# Minibinder variants against small ubiquitin-related modifier

Target, small ubiquitin-related modifier: MSDREVKPSTEDLGDKIKNEDIKLKVIGQDSSEIYFKVKMTTPLEKLKESYCERQGVPVNSLRFLFEGQRIADNHTPKELGMEEDDVIEVYWEQMGGHSAV

Starting binder: SMRVELYGDDIEYIRLGVRDKNEEGRPGGFLVIAMKDGRRFYFRARKEIRALRAINFARQMARESRSPRDRRVLRRVVRILEELLRRIRAAQ

The predicted pose of the binder on its target:
Amino acid sequence: MSDREVKPSTEDLGDKIKNEDIKLKVIGQDSSEIYFKVKMTTPLEKLKESYCERQGVPVNSLRFLFEGQRIADNHTPKELGMEEDDVIEVYWEQMGGHSAV
Amino acid sequence: SMRVELYGDDIEYIRLGVRDKNEEGRPGGFLVIAMKDGRRFYFRARKEIRALRAINFARQMARESRSPRDRRVLRRVVRILEELLRRIRAAQ
Repeated sequence: MSDREVKPSTEDLGDKIKNEDIKLKVIGQDSSEIYFKVKMTTPLEKLKESYCERQGVPVNSLRFLFEGQRIADNHTPKELGMEEDDVIEVYWEQMGGHSAV
Repeated sequence: SMRVELYGDDIEYIRLGVRDKNEEGRPGGFLVIAMKDGRRFYFRARKEIRALRAINFARQMARESRSPRDRRVLRRVVRILEELLRRIRAAQ
């Protein structure tokens, strides 16, 4: 008697993010695209650092935006509501004290 | 579902889509704003926080624009996203 074997299970209820890396696309102003895999609960500081290292620039010389919002070092993909294939836009940090996107 | 493409003065194009049911059975949408200066802003709005973010961004862009045409287009985007937000909230 095994004609009904698949059941929803409680094992999937609390761990939807523990094993998830998501792939994020980082788009530079030169239209270059670099992908990073990050865990949903890990701060994005390392993504920002890795991107700056690849570009050969200081870590604080670039500003990273997600859906128009600045990404702080301690933000996580989970906290920002990020999903697979989401886009991060990168701009040079402003000089001179004016706010900008 | 609804899809629109809009054009403006400083805006090259806006692509906006909303659905009552996406592949996961929930309301959802997307917004792309492409500026003539090359900037691209991408939004996906399946959750309340992301819909609010898209709305707030479009409102701020409208507030800062000096183009009546661009302001009009952006306000239309805001109205559509506000309706999507209402549907997202109702489906929770």

All structures and mutational effects described here are computed predictions, not experimental measurements.

## 1. R44G/R46A/F57Y

The starting binder is the first template. Its strand residue Arg44 hydrogen-bonds to target Glu67 and Glu84 and pairs with Asp86, its loop residue Arg46 pairs with target Glu83, and its helical Phe57 rests against target Gly68. The variant underperforms in silico. No reliable binding geometry emerges, plausibly because glycine and alanine cannot replace salt bridges to this acidic loop.

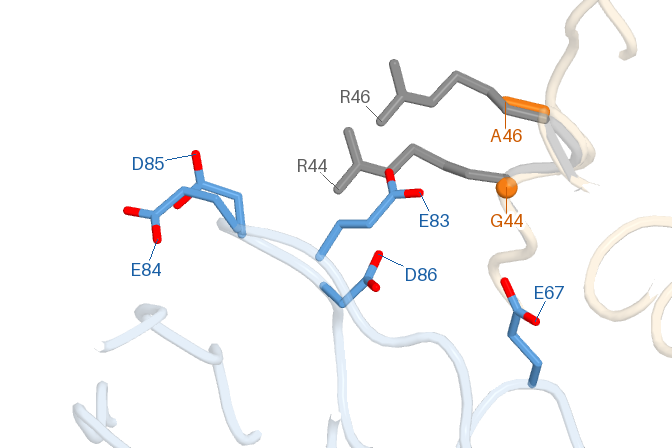
R44G/R46A overlaid on the template pose near target Glu67, Glu83 and Asp86, with old side chains gray, new ones orange and target residues blue. Each close-up shows one of several predicted models, with close polar atoms joined by dashes; some don't hold up in repeat predictions, and the text doesn't count them.

## 2. Y42I/F43N/R50S

On binder strand 4, Tyr42 covers target Ile27 and Val87, and Phe43 meets target Glu67. Binder Arg50, in helix 1, forms salt bridges with target Glu67, Glu83 and Asp86. The mutations are predicted to diminish binding sharply. The complex is unresolved, and lost aromatic packing or lost charge could each contribute.

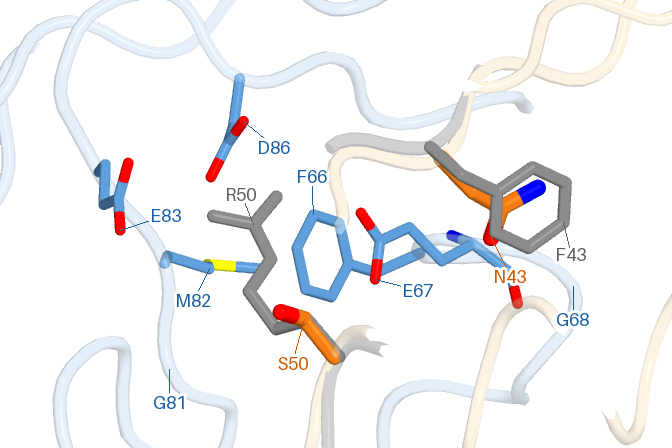
R50S/F43N overlaid on the template pose near target Glu67, Glu83 and Asp86.

## 3. R44H/R46E/F57W

Binder Arg44 and Arg46, the partners of target Asp86 and Glu83, become histidine and glutamate, while the ring beside target Gly68 grows. By the model, this variant is far less likely to bind. Its placement is uncertain, and the acidic loop may repel the new glutamate.

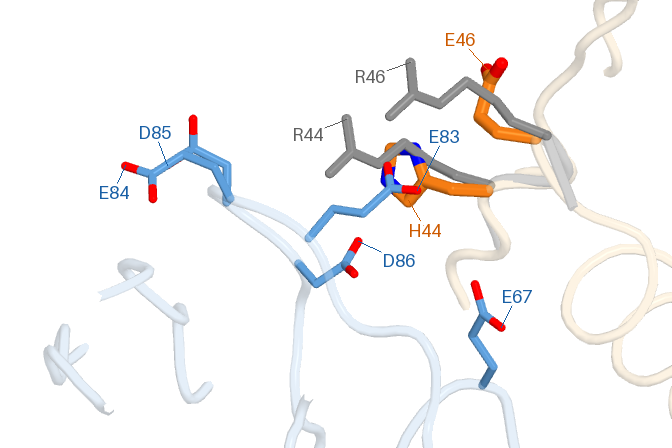
R44H/R46E overlaid on the template pose near target Glu83 through Asp86.

## 4. R44K/R50S/R53E

Besides binder Arg44 and Arg50, this variant replaces Arg53 in helix 1, which pairs with target Glu67 and hydrogen-bonds to the Leu80 backbone. Predicted binding weakens greatly. No dependable pose results, perhaps because target Glu67 loses its basic partners and faces a like charge.

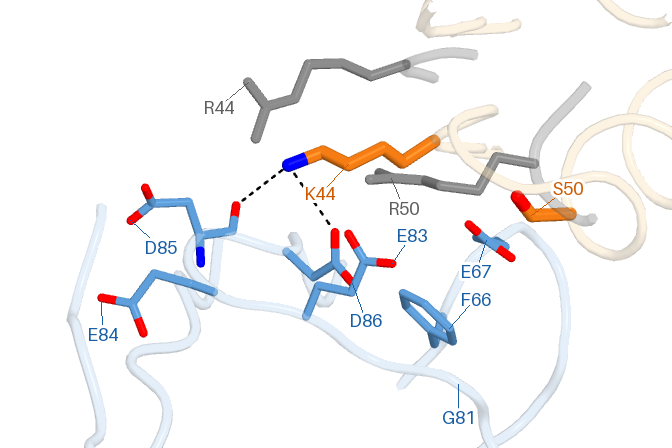
R44K/R50S near target Glu67, Glu83 and Asp86.

## 5. R44Y/K47S/R53Q

Neutral side chains replace binder Arg44, loop residue Lys47 and Arg53, which pair with target Asp86, Glu83 and Glu67, respectively. The variant underperforms severely in silico. The model cannot place it securely, suggesting that polar groups do not compensate for this much lost charge.

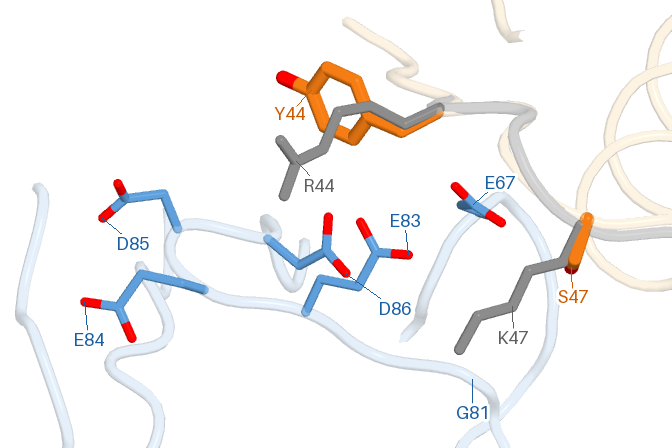
R44Y/K47S overlaid on the template pose near target Glu83 and Asp86.

## 6. V18I/F41V/V73I

Binder Phe41, on strand 4, touches target Val101, whereas binder Val18 (strand 2) and Val73 (helix 2) have no persistent target contact. The combination is predicted to boost binding and becomes the template. Binder Val41 retains target Val101 and adds Glu67. A compact, β-branched residue may suit this strand, although the isoleucines could also help through the fold.

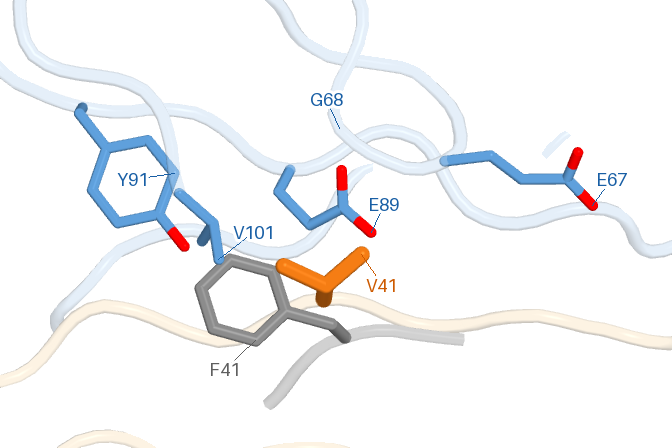
F41V near target Glu67, Gly68 and Val101.

## 7. R39E/V41L/F57W

In the new template, binder Arg39 (strand 4), Val41 and Phe57 all touch target Val101, and Val41 also meets target Glu67. Binding becomes much less likely in the model. The arrangement is unresolved, with added negative charge and extra bulk both possible causes.

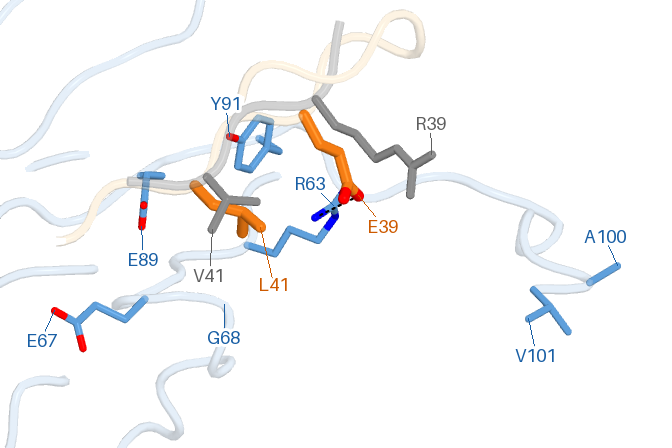
R39E/V41L near target Glu67, Glu89 and Val101.

## 8. R39K/R50Y/F57H

Binder Arg39 and Phe57 lie against target Val101, while binder Arg50 engages target Glu67, Glu83, Asp86 and the Gly81 backbone. Replacing them is predicted to weaken binding substantially. No convincing complex forms, possibly because tyrosine brings an uncharged ring into a cluster of carboxylates.

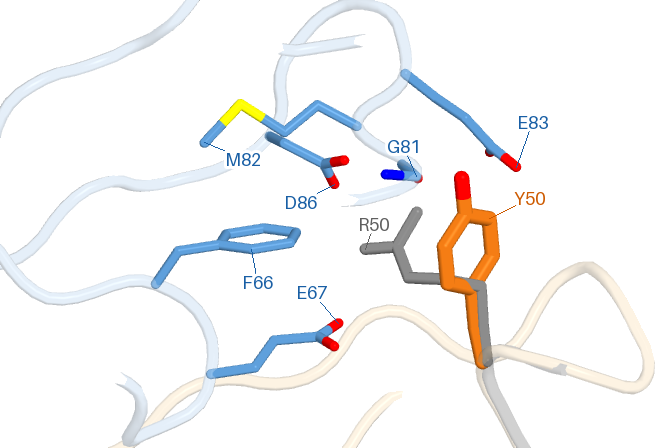
R50Y overlaid on the template pose near target Glu67, Glu83 and Asp86.

## 9. R39I/R50K/F57Q

The same binder positions change, with lysine facing the acidic cluster and isoleucine and glutamine replacing the neighbours of target Val101. In silico, the variant underperforms by a wide margin. It yields no trustworthy contacts to explain this. Position 50 stays positive, so the charge lost at 39 or the ring lost at 57 may matter.

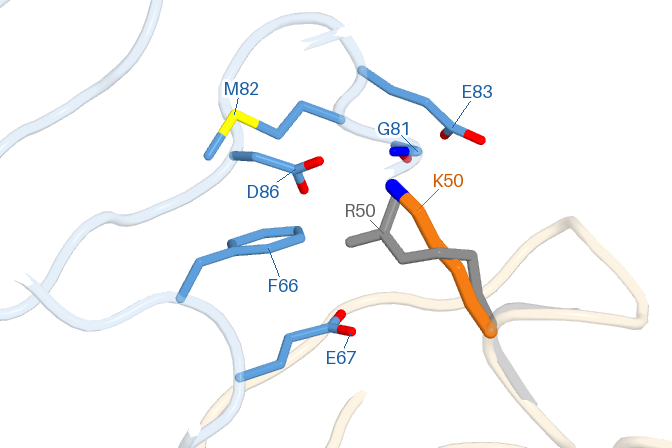
R50K overlaid on the template pose near target Glu67, Glu83 and Asp86.

## 10. R40E/R46K/R50G

Binder Arg40, on strand 4, makes a backbone hydrogen bond to target Tyr91, and binder Arg46 and Arg50 share target Glu83. These mutations are predicted to diminish binding greatly. The pose is undefined. Glycine cannot form salt bridges and may loosen the helix, while glutamate further reduces the positive charge.

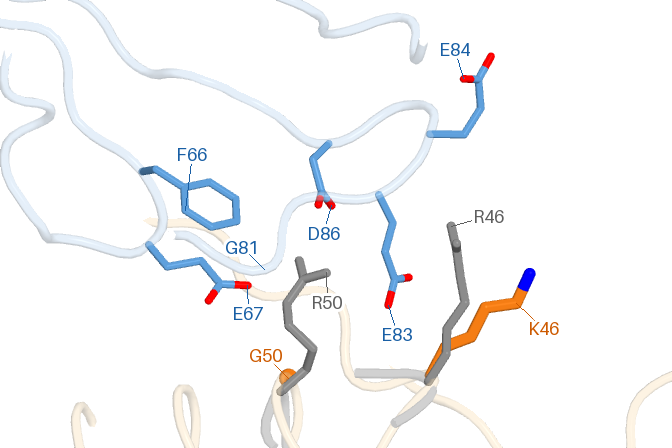
R50G/R46K overlaid on the template pose near target Glu67, Glu83 and Asp86.

## 11. V41S/F43A/R53H

Binder Val41, Phe43 and Arg53 converge on target Glu67, the first two through packing and the last through a salt bridge. The model finds the variant far less likely to bind. It settles on no clear orientation, consistent with removing nonpolar and electrostatic support from the same spot.

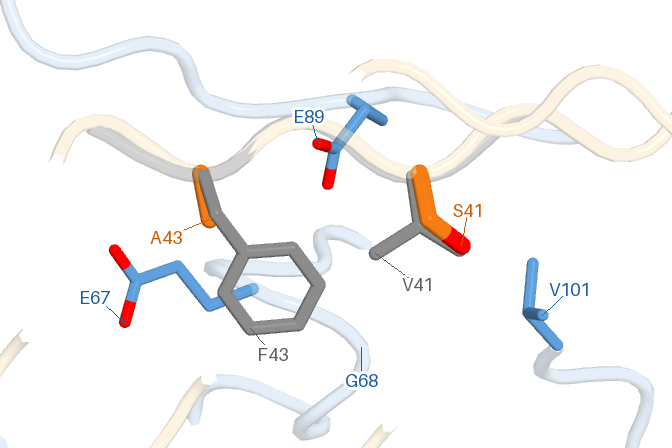
V41S/F43A overlaid on the template pose near target Glu67 and Val101.

## 12. R40P/F43L/R53Q

Proline replaces binder Arg40, whose backbone bonds to target Tyr91, and binder Phe43 and Arg53 change beside target Glu67. Predicted binding diminishes steeply. No reliable structure results. Proline lacks an amide hydrogen and may disrupt strand pairing, and glutamine cannot keep the salt bridge.

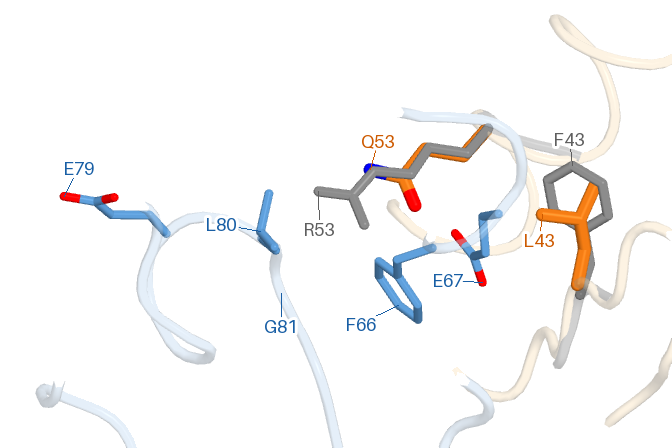
R53Q/F43L overlaid on the template pose near target Glu67 and Leu80.

## 13. R39M/F43A/R44K

Binder Arg39 and Phe43 contact target Val101 and Glu67, respectively, and in this template binder Arg44 only grazes the acidic loops. The variant underperforms in silico. Binder Met39 touches target Tyr91 and Val101, Ala43 still meets target Glu67, Lys44 hydrogen-bonds to target Glu67 and Glu84, and Val41 gains target Gly68. These contacts do not explain the decline, though alanine probably buries less surface than phenylalanine.

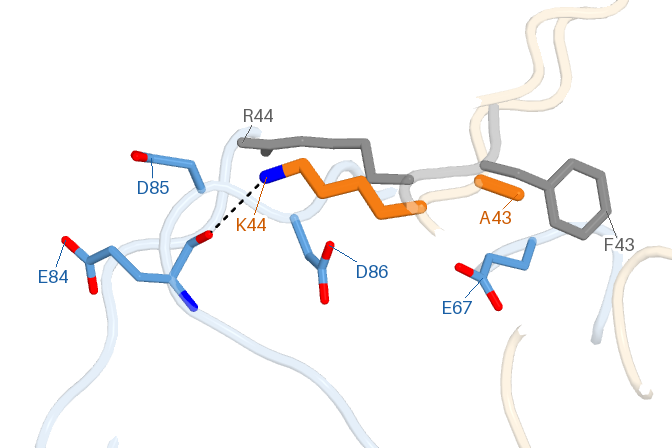
R44K/F43A near target Glu67, Glu84 and Asp86.

## 14. I18V/V41F/L52E

Binder Ile18 and Val41 revert, and Leu52 in helix 1 becomes glutamate. Only Val41 steadily contacts the target, at Glu67 and Val101. Predicted binding is essentially unchanged, and the template is kept. Binder Phe41 retains only target Val101, which suggests that valine's extra contact is not decisive.

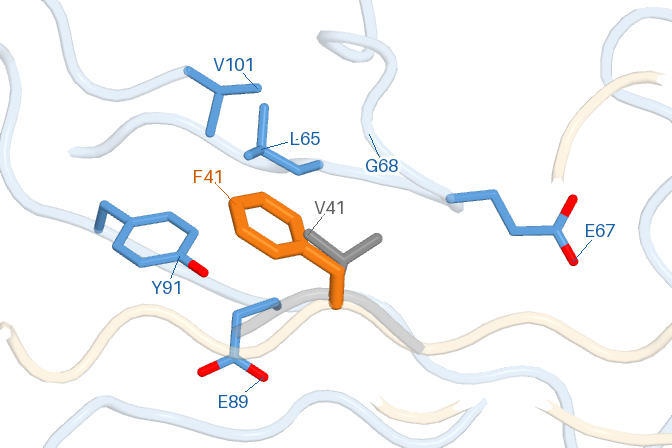
V41F near target Glu67, Tyr91 and Val101.

## 15. G28S/V41F/A45I

Phenylalanine again replaces binder Val41 beside target Glu67 and Val101, now with mutations at binder Gly28 (strand 3) and Ala45 (strand 4), neither a stable contact. The set is predicted to weaken binding. Binder Phe41 shifts to target Gly68, Arg53 adds packing against target Glu67, and Tyr42 loses its backbone hydrogen bond to target Glu89. The combined bulk may disturb strand alignment.

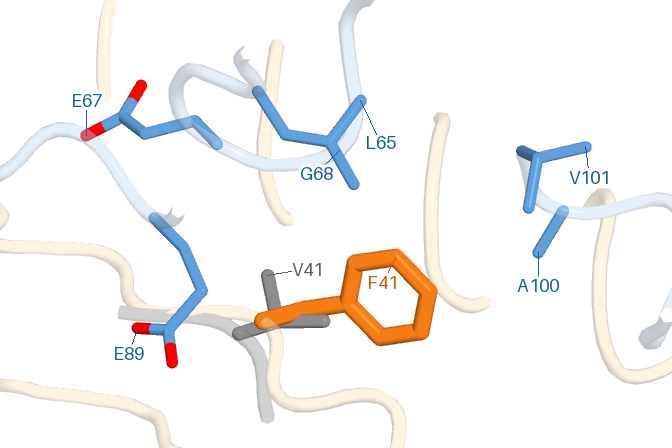
V41F near target Glu67, Gly68 and Glu89.

## 16. E23G/K47S/R50K

Binder Glu23 occupies a loop without lasting target contact, Lys47 pairs with target Glu83, and Arg50 bridges target Glu67, Glu83 and Asp86. This variant outperforms the template in silico and replaces it. Binder Ser47 hydrogen-bonds to target Glu83, while Lys50 rests against that residue and keeps the other salt bridges. Binder Arg46 loses target Glu83, and Phe57 loses target Val101. The contacts do not account for the gain, but removing Glu23 may favor approach to an acidic surface.

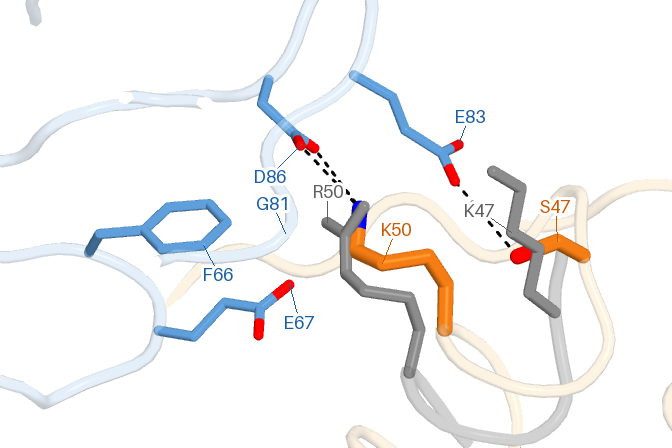
R50K/K47S near target Glu67, Glu83 and Asp86.

## 17. G17D/R19K/Q60R

Binder Gly17 and Arg19 (strand 2) and Gln60 (helix 1) make no sustained contact with the target. The mutations are predicted to strengthen binding and are carried forward. The new residues also lack steady contacts, and binder Ser47 loses its bond to target Glu83. Any benefit is presumably indirect, through the fold or longer-range electrostatics.

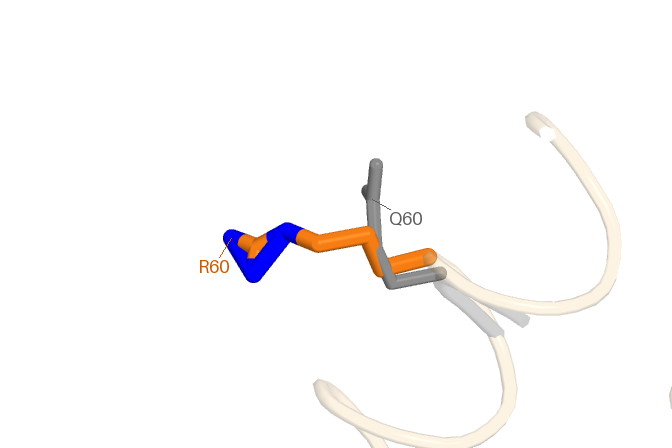
Q60R, with no target residue near enough to draw.

## 18. G38Y/Y42V/F57N

Binder Tyr42 lies across target Ile27, Val87 and Glu89. Binder Gly38 (strand 4) only skims target Tyr91, as Phe57 does target Glu67 and Gly68. The variant is much less likely to bind, by the model. Its position is uncertain, perhaps because valine is too short to cover the patch beneath tyrosine.

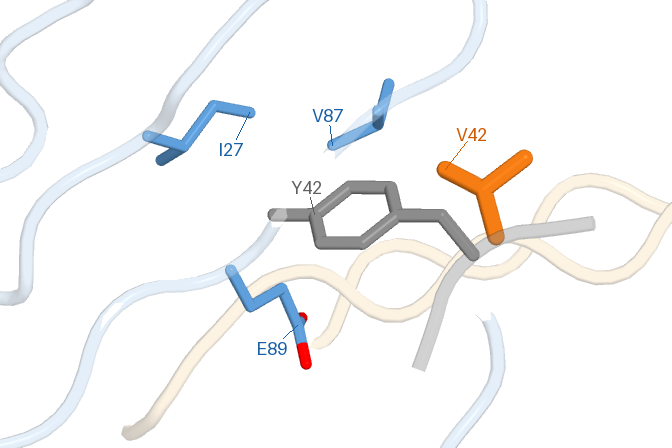
Y42V near target Ile27, Val87 and Glu89.

## 19. R40Y/R44N/F57Y

Binder Arg40 bonds through its backbone to target Tyr91, Arg44 hydrogen-bonds to the backbone of target Asp85, and Phe57 is peripheral. The variant underperforms heavily in silico. No credible pose is found, and losing both arginines may erode charge complementarity.

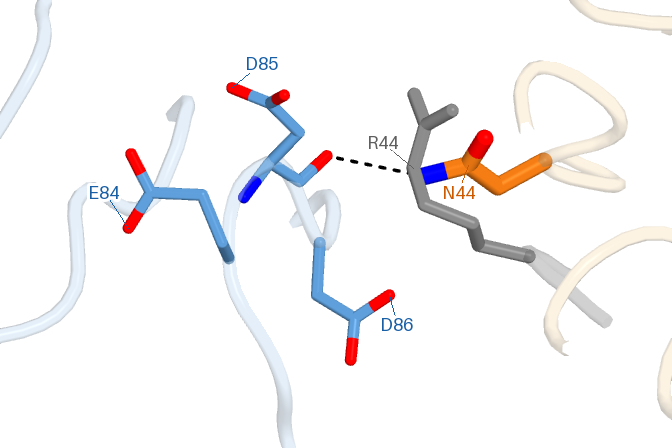
R44N near target Glu84, Asp85 and Asp86.

## Final design and target preferences

Variant 17 is the best overall and far outperforms the starting binder in silico, with a confidently predicted interface. It carries G17D/V18I/R19K/E23G/F41V/K47S/R50K/Q60R/V73I.

Final binder: SMRVELYGDDIEYIRLDIKDKNGEGRPGGFLVIAMKDGRRVYFRARSEIKALRAINFARRMARESRSPRDRRILRRVVRILEELLRRIRAAQ

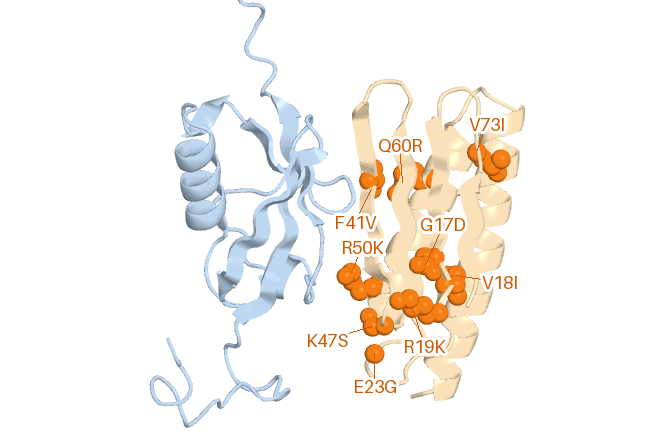
The final complex, with the target pale blue, the binder pale orange and side chains that differ from the start as orange spheres.

The predictions favor a binder strand that combines backbone hydrogen bonding with nonpolar packing. Binder Arg40 bonds to target Tyr91, aromatic Tyr42 covers target Ile27, Val87 and Glu89, and Phe30 also meets target Val87. Binder Val41 and aromatic Phe43 lie against target Glu67, although position 41 accepts phenylalanine in some settings.

They also favor long, basic side chains facing the acidic loops. Binder Arg44 and Arg46 engage the target's Glu84–Asp85 segment, Lys50 pairs with target Glu67 and Asp86, and Arg53 holds target Glu67 and the Leu80 backbone. Position 50 can be lysine or arginine, and position 47 can be serine.

The predictions disfavor stripping several of these charges, introducing acids along the interface, shrinking the aromatics at binder positions 42 and 43, or placing proline in the contact strand. Because every variant combines mutations, these preferences are inferences and not isolated single-residue effects.